# Reading an antibody interface on archaeal SRP19

The target is the archaeal signal recognition particle 19 kDa protein (SRP19), part of the complex that directs newly made proteins to membranes.

Target sequence: MRITLYSEYFNEKNSRRLGRKINQKAAKNFTNEKLESILRDLKINFSTRKGAYPRTFYNESVIYDIESEIRKSSLIKIIERRLS

The starting binder is an antibody Fv: VH: EVQLQESGPSLVKPSQTLSLTCSVTGDSITSRAWSWIRKFPGNKLEYMGYISSSGNTGYHPSLKSRISITRDTSKNQHYLQLSSVTTEDTATYYCANLQKDYWGEGTLVTVSA VL: DIVLTQSPATLSVTPGDSVSLSCRASQSIMDILHWYQQKSHESPRLLIKYASTLESGIPSRFSGSGSGTDFTLSINSVETEDFGMYFCQQSFSWPRTFGGGTKLEIK

A model of the two together, with the target as the first chain:
Amino acid sequence: MRITLYSEYFNEKNSRRLGRKINQKAAKNFTNEKLESILRDLKINFSTRKGAYPRTFYNESVIYDIESEIRKSSLIKIIERRLS
Amino acid sequence: EVQLQESGPSLVKPSQTLSLTCSVTGDSITSRAWSWIRKFPGNKLEYMGYISSSGNTGYHPSLKSRISITRDTSKNQHYLQLSSVTTEDTATYYCANLQKDYWGEGTLVTVSA
Amino acid sequence: DIVLTQSPATLSVTPGDSVSLSCRASQSIMDILHWYQQKSHESPRLLIKYASTLESGIPSRFSGSGSGTDFTLSINSVETEDFGMYFCQQSFSWPRTFGGGTKLEIK
Repeated sequence: MRITLYSEYFNEKNSRRLGRKINQKAAKNFTNEKLESILRDLKINFSTRKGAYPRTFYNESVIYDIESEIRKSSLIKIIERRLS
Repeated sequence: EVQLQESGPSLVKPSQTLSLTCSVTGDSITSRAWSWIRKFPGNKLEYMGYISSSGNTGYHPSLKSRISITRDTSKNQHYLQLSSVTTEDTATYYCANLQKDYWGEGTLVTVSA
Repeated sequence: DIVLTQSPATLSVTPGDSVSLSCRASQSIMDILHWYQQKSHESPRLLIKYASTLESGIPSRFSGSGSGTDFTLSINSVETEDFGMYFCQQSFSWPRTFGGGTKLEIK
């Protein structure tokens, strides 16, 4: 299935209302490079594009277009665990 | 309605290359990932590998030196090749998409002298 | 590779019995475990996805539970069409793996 992930989901500076989807402790360890490494280790194909509406100036907004057999909510939880 | 059909030889000699075709109707092979799965005598299942919607592949590590999954988008087909086969490669071979629970009927391939 | 160990290997029951089939993973796979049924001369069929979500069209006598390493498929009041092989399958990590299967047979 096609899944879209936004780097904002993992930004430690975002509240959940502003789009963060993982716990703040895990988000503290987030980088785009770490996310890409996790996806490669899981053999999940993806491409990247620049985010349209960045919320913070500390991190580059990146959109990940992902081909996954795992549903989006479960994939986000795997990423959270791997970042922790 | 999506349908998958495996085809190819049912008998292959040791050391030869096993070659199978999966023909897909009712869906474009570029819209999904497609997998090859085999069932050994004794009812053991092995996920062999996949080809993604963009044409990238992933292979089971134990098969990586011998397996190739390719496609022809104009024929809406994808293919399995397994080189240097032995009698241990005797199995029923399925093409599938596990996310949608699409399966072919399976084809028995026997490797025998 | 994540090893999925199913038990028992064979389960002999009378129609109407309620049964539980076990799948144990060699490491935590969260809830990313799926259950398949395969009857003789048929392709596998998905019953349960993500440990506990019943697939559309599957009778409600099937249910799944578990998370982490220990998973159970339950069949409440086995019917004659339920006899066959049952496999668990994980999609948590690569490579994807299947359990060794449980054969459900008539006593």

The site combines helical residues (including Ser74, Ile78 and Arg81), strand residues (Met1, Arg2, Glu67) and two loop stretches, Lys43 to Asn45 and Glu69 to Arg71. Binder residues are labelled VH or VL and numbered sequentially along each chain, not by an antibody convention. Each design is compared with the parent, the best design so far. All structures and binding outcomes here are computational estimates, and none has been measured.

## 1. VL Tyr50→Asp

VL Tyr50, in CDR-L2, lies against target Arg71 and hydrogen-bonds to its backbone. With Asp here, predicted binding is far weaker, and the model finds no reliable docking. A carboxylate might seem a natural partner for arginine, but VL Asp31 already provides one, and the short side chain probably cannot replace the ring's reach and surface.

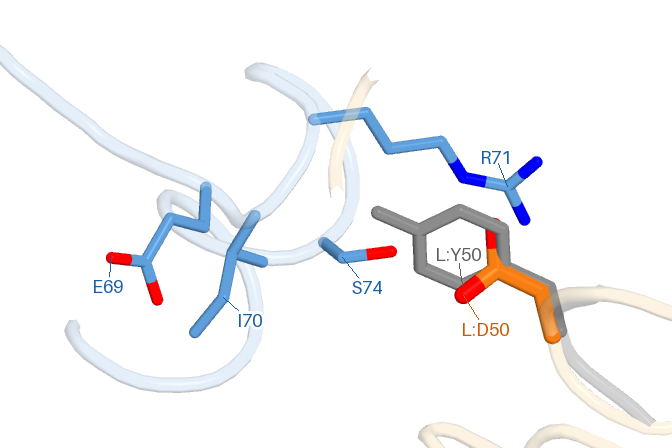
VL Tyr50→Asp, overlaid on the parent's pose near target Glu69, Ile70, Arg71 and Ser74, with the old side chain gray, the new one orange and target residues blue. Throughout, dashed lines are the polar contacts of just the one model drawn; the description keeps to bonds found in a majority of the models.

## 2. VH Ser52→Leu

VH Ser52, in CDR-H2, hydrogen-bonds to target Asn45. The Leu variant is a much poorer predicted binder and has no dependable pose. Leucine cannot make that bond and may be too bulky for this polar spot. The starting design remains the parent.

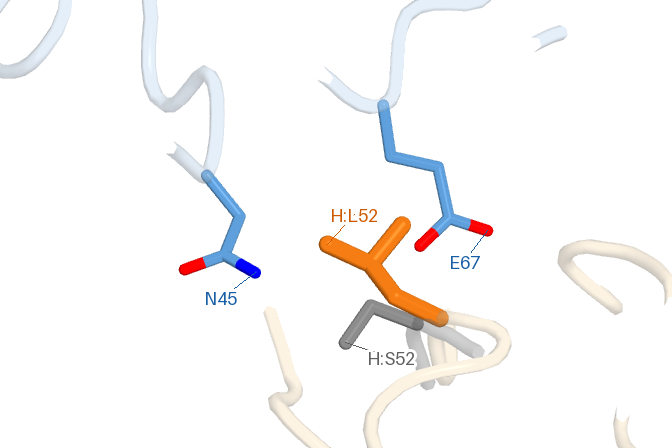
VH Ser52→Leu beside target Asn45 and Glu67.

## 3. VH Gly58→Val

VH Gly58, further along CDR-H2, makes no consistent contact with the target. Valine is predicted to be beneficial, and this design becomes the parent. The new side chain rests against target Lys43. Lysine has a long hydrocarbon stem beneath its charge, so a small hydrophobic group can plausibly bury surface there.

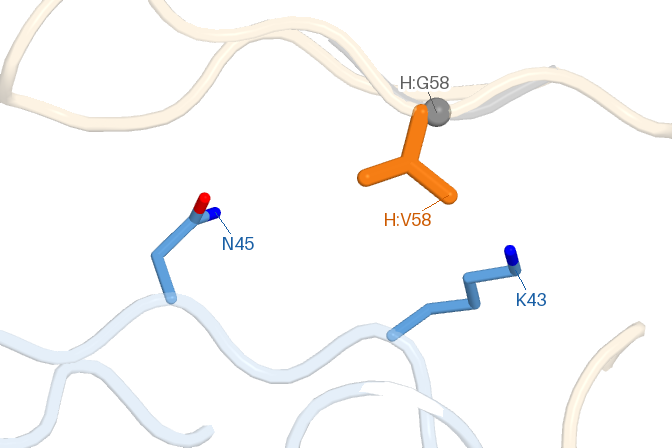
VH Gly58→Val with target Lys43 and Asn45.

## 4. VL Ser91→Leu

VL Ser91, in CDR-L3, only grazes target Glu69 and Ile70. Leucine comes out ahead in the prediction and is carried forward. It packs against target Ile70, probably filling space that serine leaves open and giving that hydrophobic residue a matching partner.

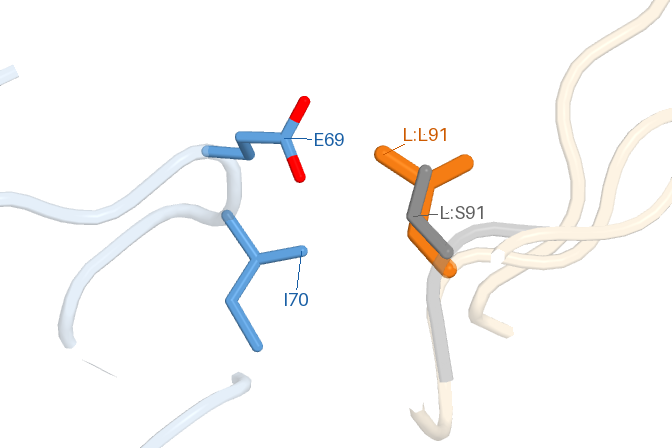
VL Ser91→Leu next to target Glu69 and Ile70.

## 5. VH Ser52→Tyr/VL Tyr50→His

In the current parent, VH Ser52 just brushes target Asn45 and Glu67, while VL Tyr50 holds target Arg71. The pair is predicted to be highly damaging and is dropped.

VH Tyr52 hydrogen-bonds to the backbone of target Lys43 and Asn45 and packs against Ile44, Asn45 and Glu67. VL His50 keeps both the backbone bond and the packing at target Arg71. These contacts do not explain the loss, and either mutation could be responsible. A busier interface need not be a better one.

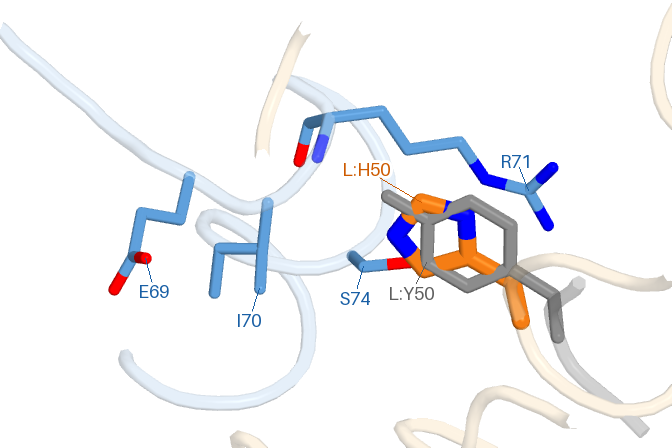
VL Tyr50→His among target Glu69, Ile70, Arg71 and Ser74.

## 6. VH Ser52→Gly/VL Ser93→Thr

Both serines sit at the margin of contact, VH Ser52 by target Asn45 and Glu67, and VL Ser93 (CDR-L3) by target Leu42 and Arg82. The double mutant is a better predicted binder and takes over as parent.

Neither new residue does more than skim the target, but VH Asn56 now packs against target Asn45. Glycine may let CDR-H2 settle closer, although the gain cannot be assigned to either mutation alone.

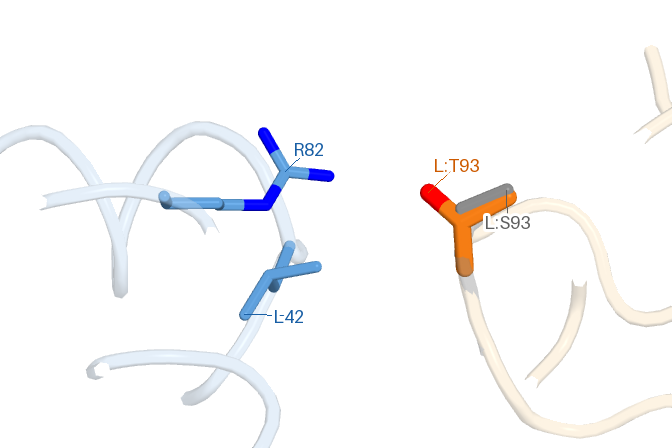
VL Ser93→Thr near target Leu42 and Arg82.

## 7. VH Ser53→Met

VH Ser53, in CDR-H2, hydrogen-bonds to target Glu67 through both its side chain and its backbone. Methionine is predicted to be neutral, so the parent stays. The backbone bond survives, and packing against target Arg2 and Glu67 replaces the hydroxyl's bond. Either the exchange is even or the side chain matters little.

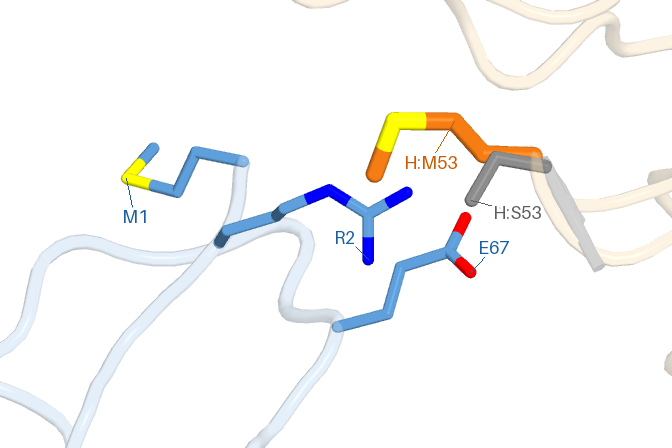
VH Ser53→Met with target Met1, Arg2 and Glu67.

## 8. VH Tyr50→Trp/VL Tyr50→Gly

VH Tyr50, in CDR-H2, hydrogen-bonds to the backbone of target Lys43, and VL Tyr50 engages target Arg71. This design comes out behind in the prediction and is set aside.

VH Trp50 retains the bond and adds packing along target Lys43, Ile44 and Asn45, whereas VL Gly50 hardly reaches Arg71. Nearby, VH Ser31 and Ala33 gain backbone bonds to the target, but VH Ser53 loses one, VH Tyr47 lets go of target Glu69, and VH Arg32 approaches the like-charged target Arg2. Losing the VL ring is a plausible cost, though the tryptophan's effect is not isolated.

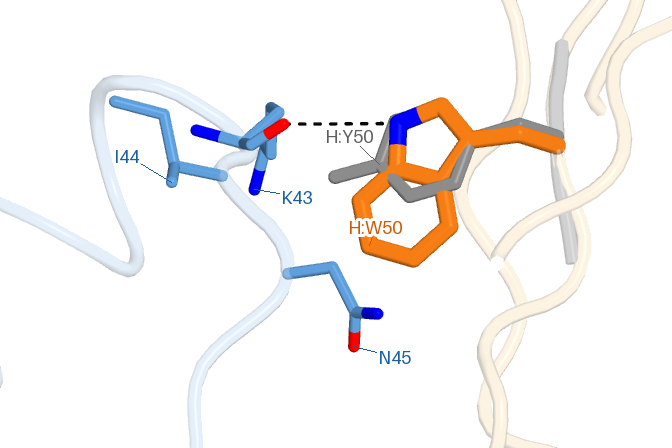
VH Tyr50→Trp near target Lys43, Ile44 and Asn45, with the parent overlaid on the new pose.

## 9. VH Ser53→Ala

This mutation removes the hydroxyl with which VH Ser53 bonds to target Glu67. Predicted binding is essentially unchanged, and the parent is retained. The backbone bond to Glu67 persists, and VH Gln99 gains a bond to the backbone of target Met1. Since Ser, Met and Ala fare alike, position 53 probably contributes mainly through its backbone.

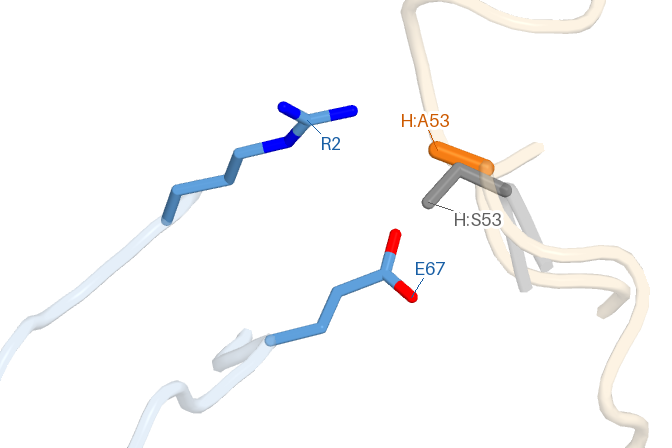
VH Ser53→Ala beside target Arg2 and Glu67.

## 10. VL Ile32→Phe

VL Ile32, in CDR-L1, nestles against Ser74 and Ile78 on the target helix. Phenylalanine is predicted to be severely deleterious, leaving no trustworthy pose, and is rejected. Both residues are hydrophobic, so shape is the likely problem: a broad, rigid ring may not fit where the branched chain does.

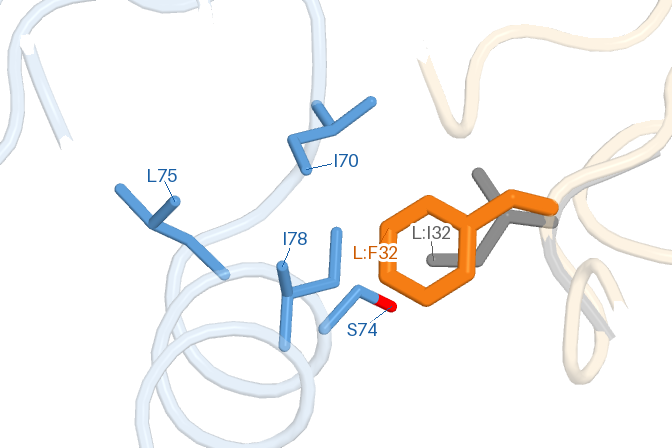
VL Ile32→Phe, overlaid on the parent's pose near target Ile70, Ser74, Leu75 and Ile78.

## 11. VL Tyr50→Asn

Here asparagine replaces the VL tyrosine that covers target Arg71 and bonds to its backbone. Predicted binding is much weaker, with no convincing docked structure, so tyrosine stays. Neutral Asn fares poorly just as Asp does, which points to the missing aromatic side chain more than to unwanted charge.

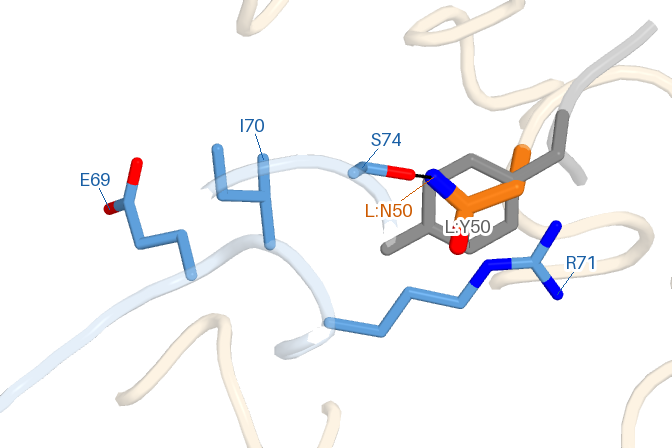
VL Tyr50→Asn with target Glu69, Ile70, Arg71 and Ser74.

## 12. VH Gly52→Ser/VL Arg96→Pro

VH Gly52 scarcely meets target Glu67, while VL Arg96, in CDR-L3, forms a salt bridge with target Glu69. The combination is a poorer predicted binder and is not kept.

The restored VH Ser52 packs against target Asn45, and VH Asn56 switches from packing to hydrogen bonding there. VL Pro96 has no lasting target contact, and VH Tyr47 also loses Glu69, although VH Gln99 gains a backbone bond to it. Leaving Glu69 without its positive partner is a likely cost, but the serine could contribute too.

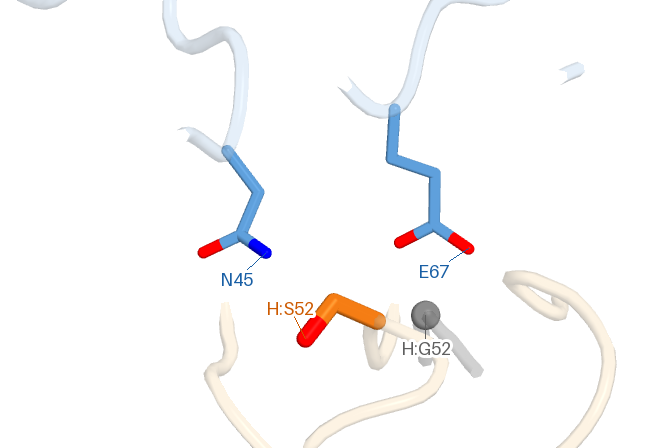
VH Gly52→Ser near target Asn45 and Glu67.

## 13. VL Ser28→Tyr

VL Ser28, in CDR-L1, hydrogen-bonds to target Arg81. Tyrosine is predicted to be tolerated but brings no clear gain, so the parent stands. The ring lies against Arg81 in place of the hydrogen bond, while VL Met30 loses its own packing there. The gains and losses seem to cancel.

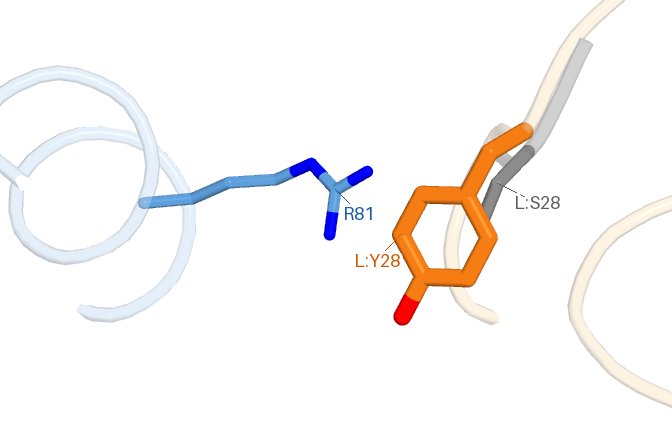
VL Ser28→Tyr beside target Arg81.

## 14. VH Asn56→Lys/VL Tyr50→Pro

VH Asn56, in CDR-H2, leans on target Asn45, and VL Tyr50 on target Arg71. Together the mutations come out far behind in the prediction and are discarded.

The pose shifts. VH Lys56 still packs against target Asn45 and adds a backbone bond, and VH Gln99 gains packing on target Glu69. VL Pro50 touches Arg71 without the hydrogen bond, and VL Ser28 loses its bond to target Arg81. The result fits a need for tyrosine at VL 50, but says little about the lysine alone.

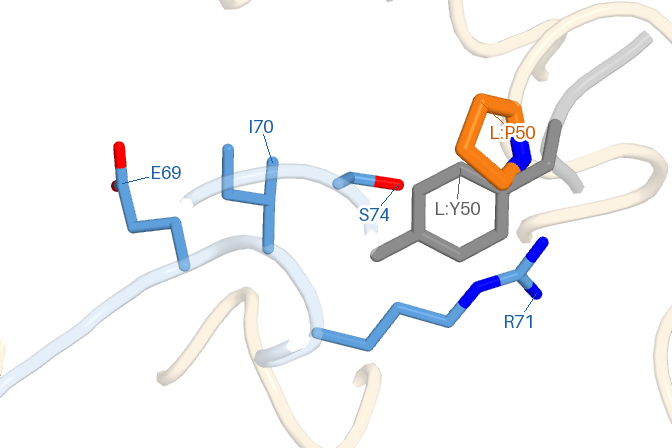
VL Tyr50→Pro among target Glu69, Ile70, Arg71 and Ser74.

## 15. VL Thr93→Tyr

VL Thr93 makes only glancing contact with target Leu42 and Arg82. With tyrosine, predicted binding is weaker, and threonine is retained. The ring merely brushes Arg82, while packing against target Ser74 passes from VL Ile32 to VL Tyr50. The extra bulk may nudge VL on the helix without adding useful contact.

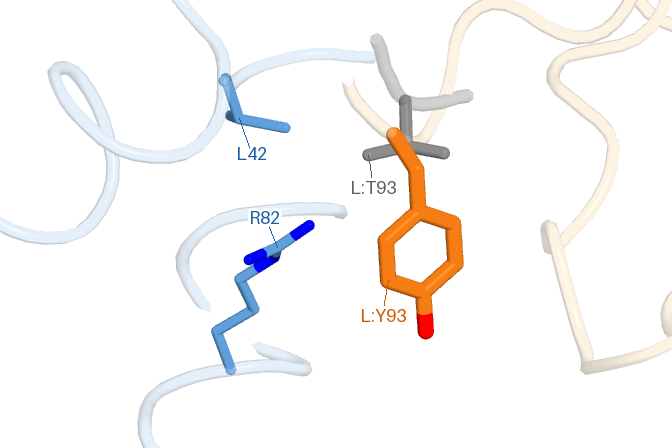
VL Thr93→Tyr near target Leu42 and Arg82.

## 16. VL Leu91→Trp/VL Trp94→Ile

Within CDR-L3, VL Leu91 packs against target Ile70, and VL Trp94 against target Lys43. The pair is predicted to be strongly deleterious, yields no credible pose and is abandoned. Tryptophan may overfill the space at Ile70, isoleucine may cover too little of Lys43, or both.

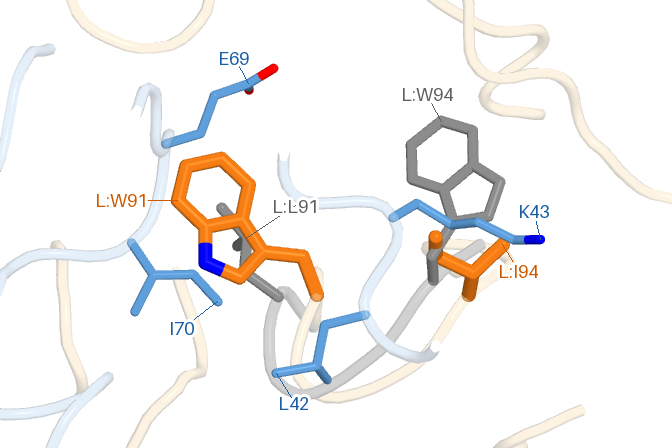
VL Leu91→Trp and VL Trp94→Ile with target Leu42, Lys43, Glu69 and Ile70.

## 17. VH Tyr50→Arg/VL Arg96→Tyr

VH Tyr50 bonds to the backbone of target Lys43, and VL Arg96 makes the salt bridge to target Glu69. Exchanging the two residue types is predicted to be advantageous, and this design becomes the parent.

VH Arg50 preserves the Lys43 backbone bond while also packing against Glu69 and forming a salt bridge with it. VL Tyr96 packs against Glu69 too, and VH Tyr47 gives up its contacts there. The positive charge thus arrives from the other chain. The mutations probably complement each other, but neither is tested alone.

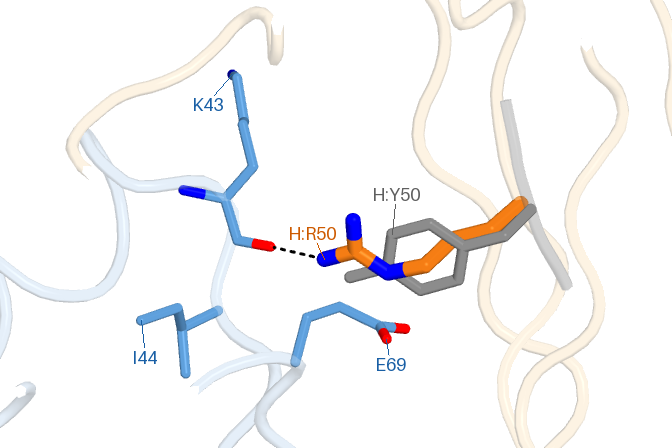
VH Tyr50→Arg with target Lys43, Ile44 and Glu69.

## What the predictions favor on this target

Design 17 is the best overall, a far better predicted binder than the start, with a confidently modelled interface. It carries VH Tyr50→Arg/Ser52→Gly/Gly58→Val and VL Ser91→Leu/Ser93→Thr/Arg96→Tyr.

Final sequence: VH: EVQLQESGPSLVKPSQTLSLTCSVTGDSITSRAWSWIRKFPGNKLEYMGRIGSSGNTVYHPSLKSRISITRDTSKNQHYLQLSSVTTEDTATYYCANLQKDYWGEGTLVTVSA VL: DIVLTQSPATLSVTPGDSVSLSCRASQSIMDILHWYQQKSHESPRLLIKYASTLESGIPSRFSGSGSGTDFTLSINSVETEDFGMYFCQQLFTWPYTFGGGTKLEIK

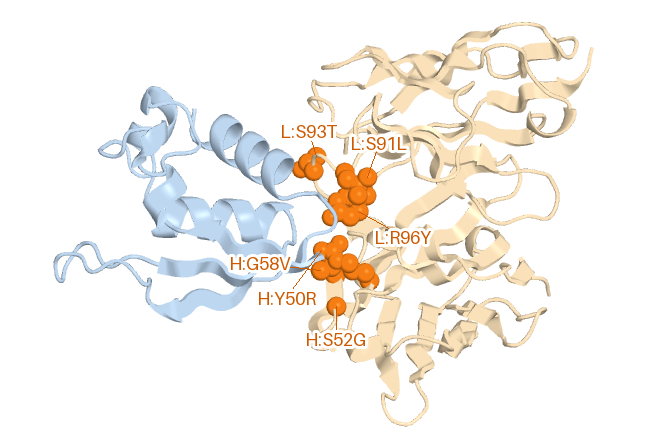
The final complex, with the target pale blue, the binder pale orange and side chains that differ from the start as orange spheres.

Around target Glu69 to Arg71, the predictions favor tyrosine at VL 50 against Arg71, leucine at VL 91 against Ile70, and a positive partner for Glu69, best supplied here by VH Arg50 alongside VL Tyr96. VL Asp31 keeps its salt bridge to Arg71 but is never varied.

On the helix, they favor the branched VL Ile32 against target Ser74 and Ile78, with the unvaried VL Met30 and Phe92 packing nearby. Target Lys43 is flanked by hydrophobic side chains: VH Val58 helps on its own, while VL Trp94 is changed only as part of a pair.

Small residues appear to suit VH 52 and VL 93, where threonine hydrogen-bonds to target Arg82 in the final model. VH 53 and VL 28 tolerate the substitutions tried.

The changes to avoid are replacing VL Tyr50, putting a ring at VL 32 or 93, and adding bulk at VH 52. On less direct evidence, the predictions also disfavor leaving target Glu69 without a countercharge.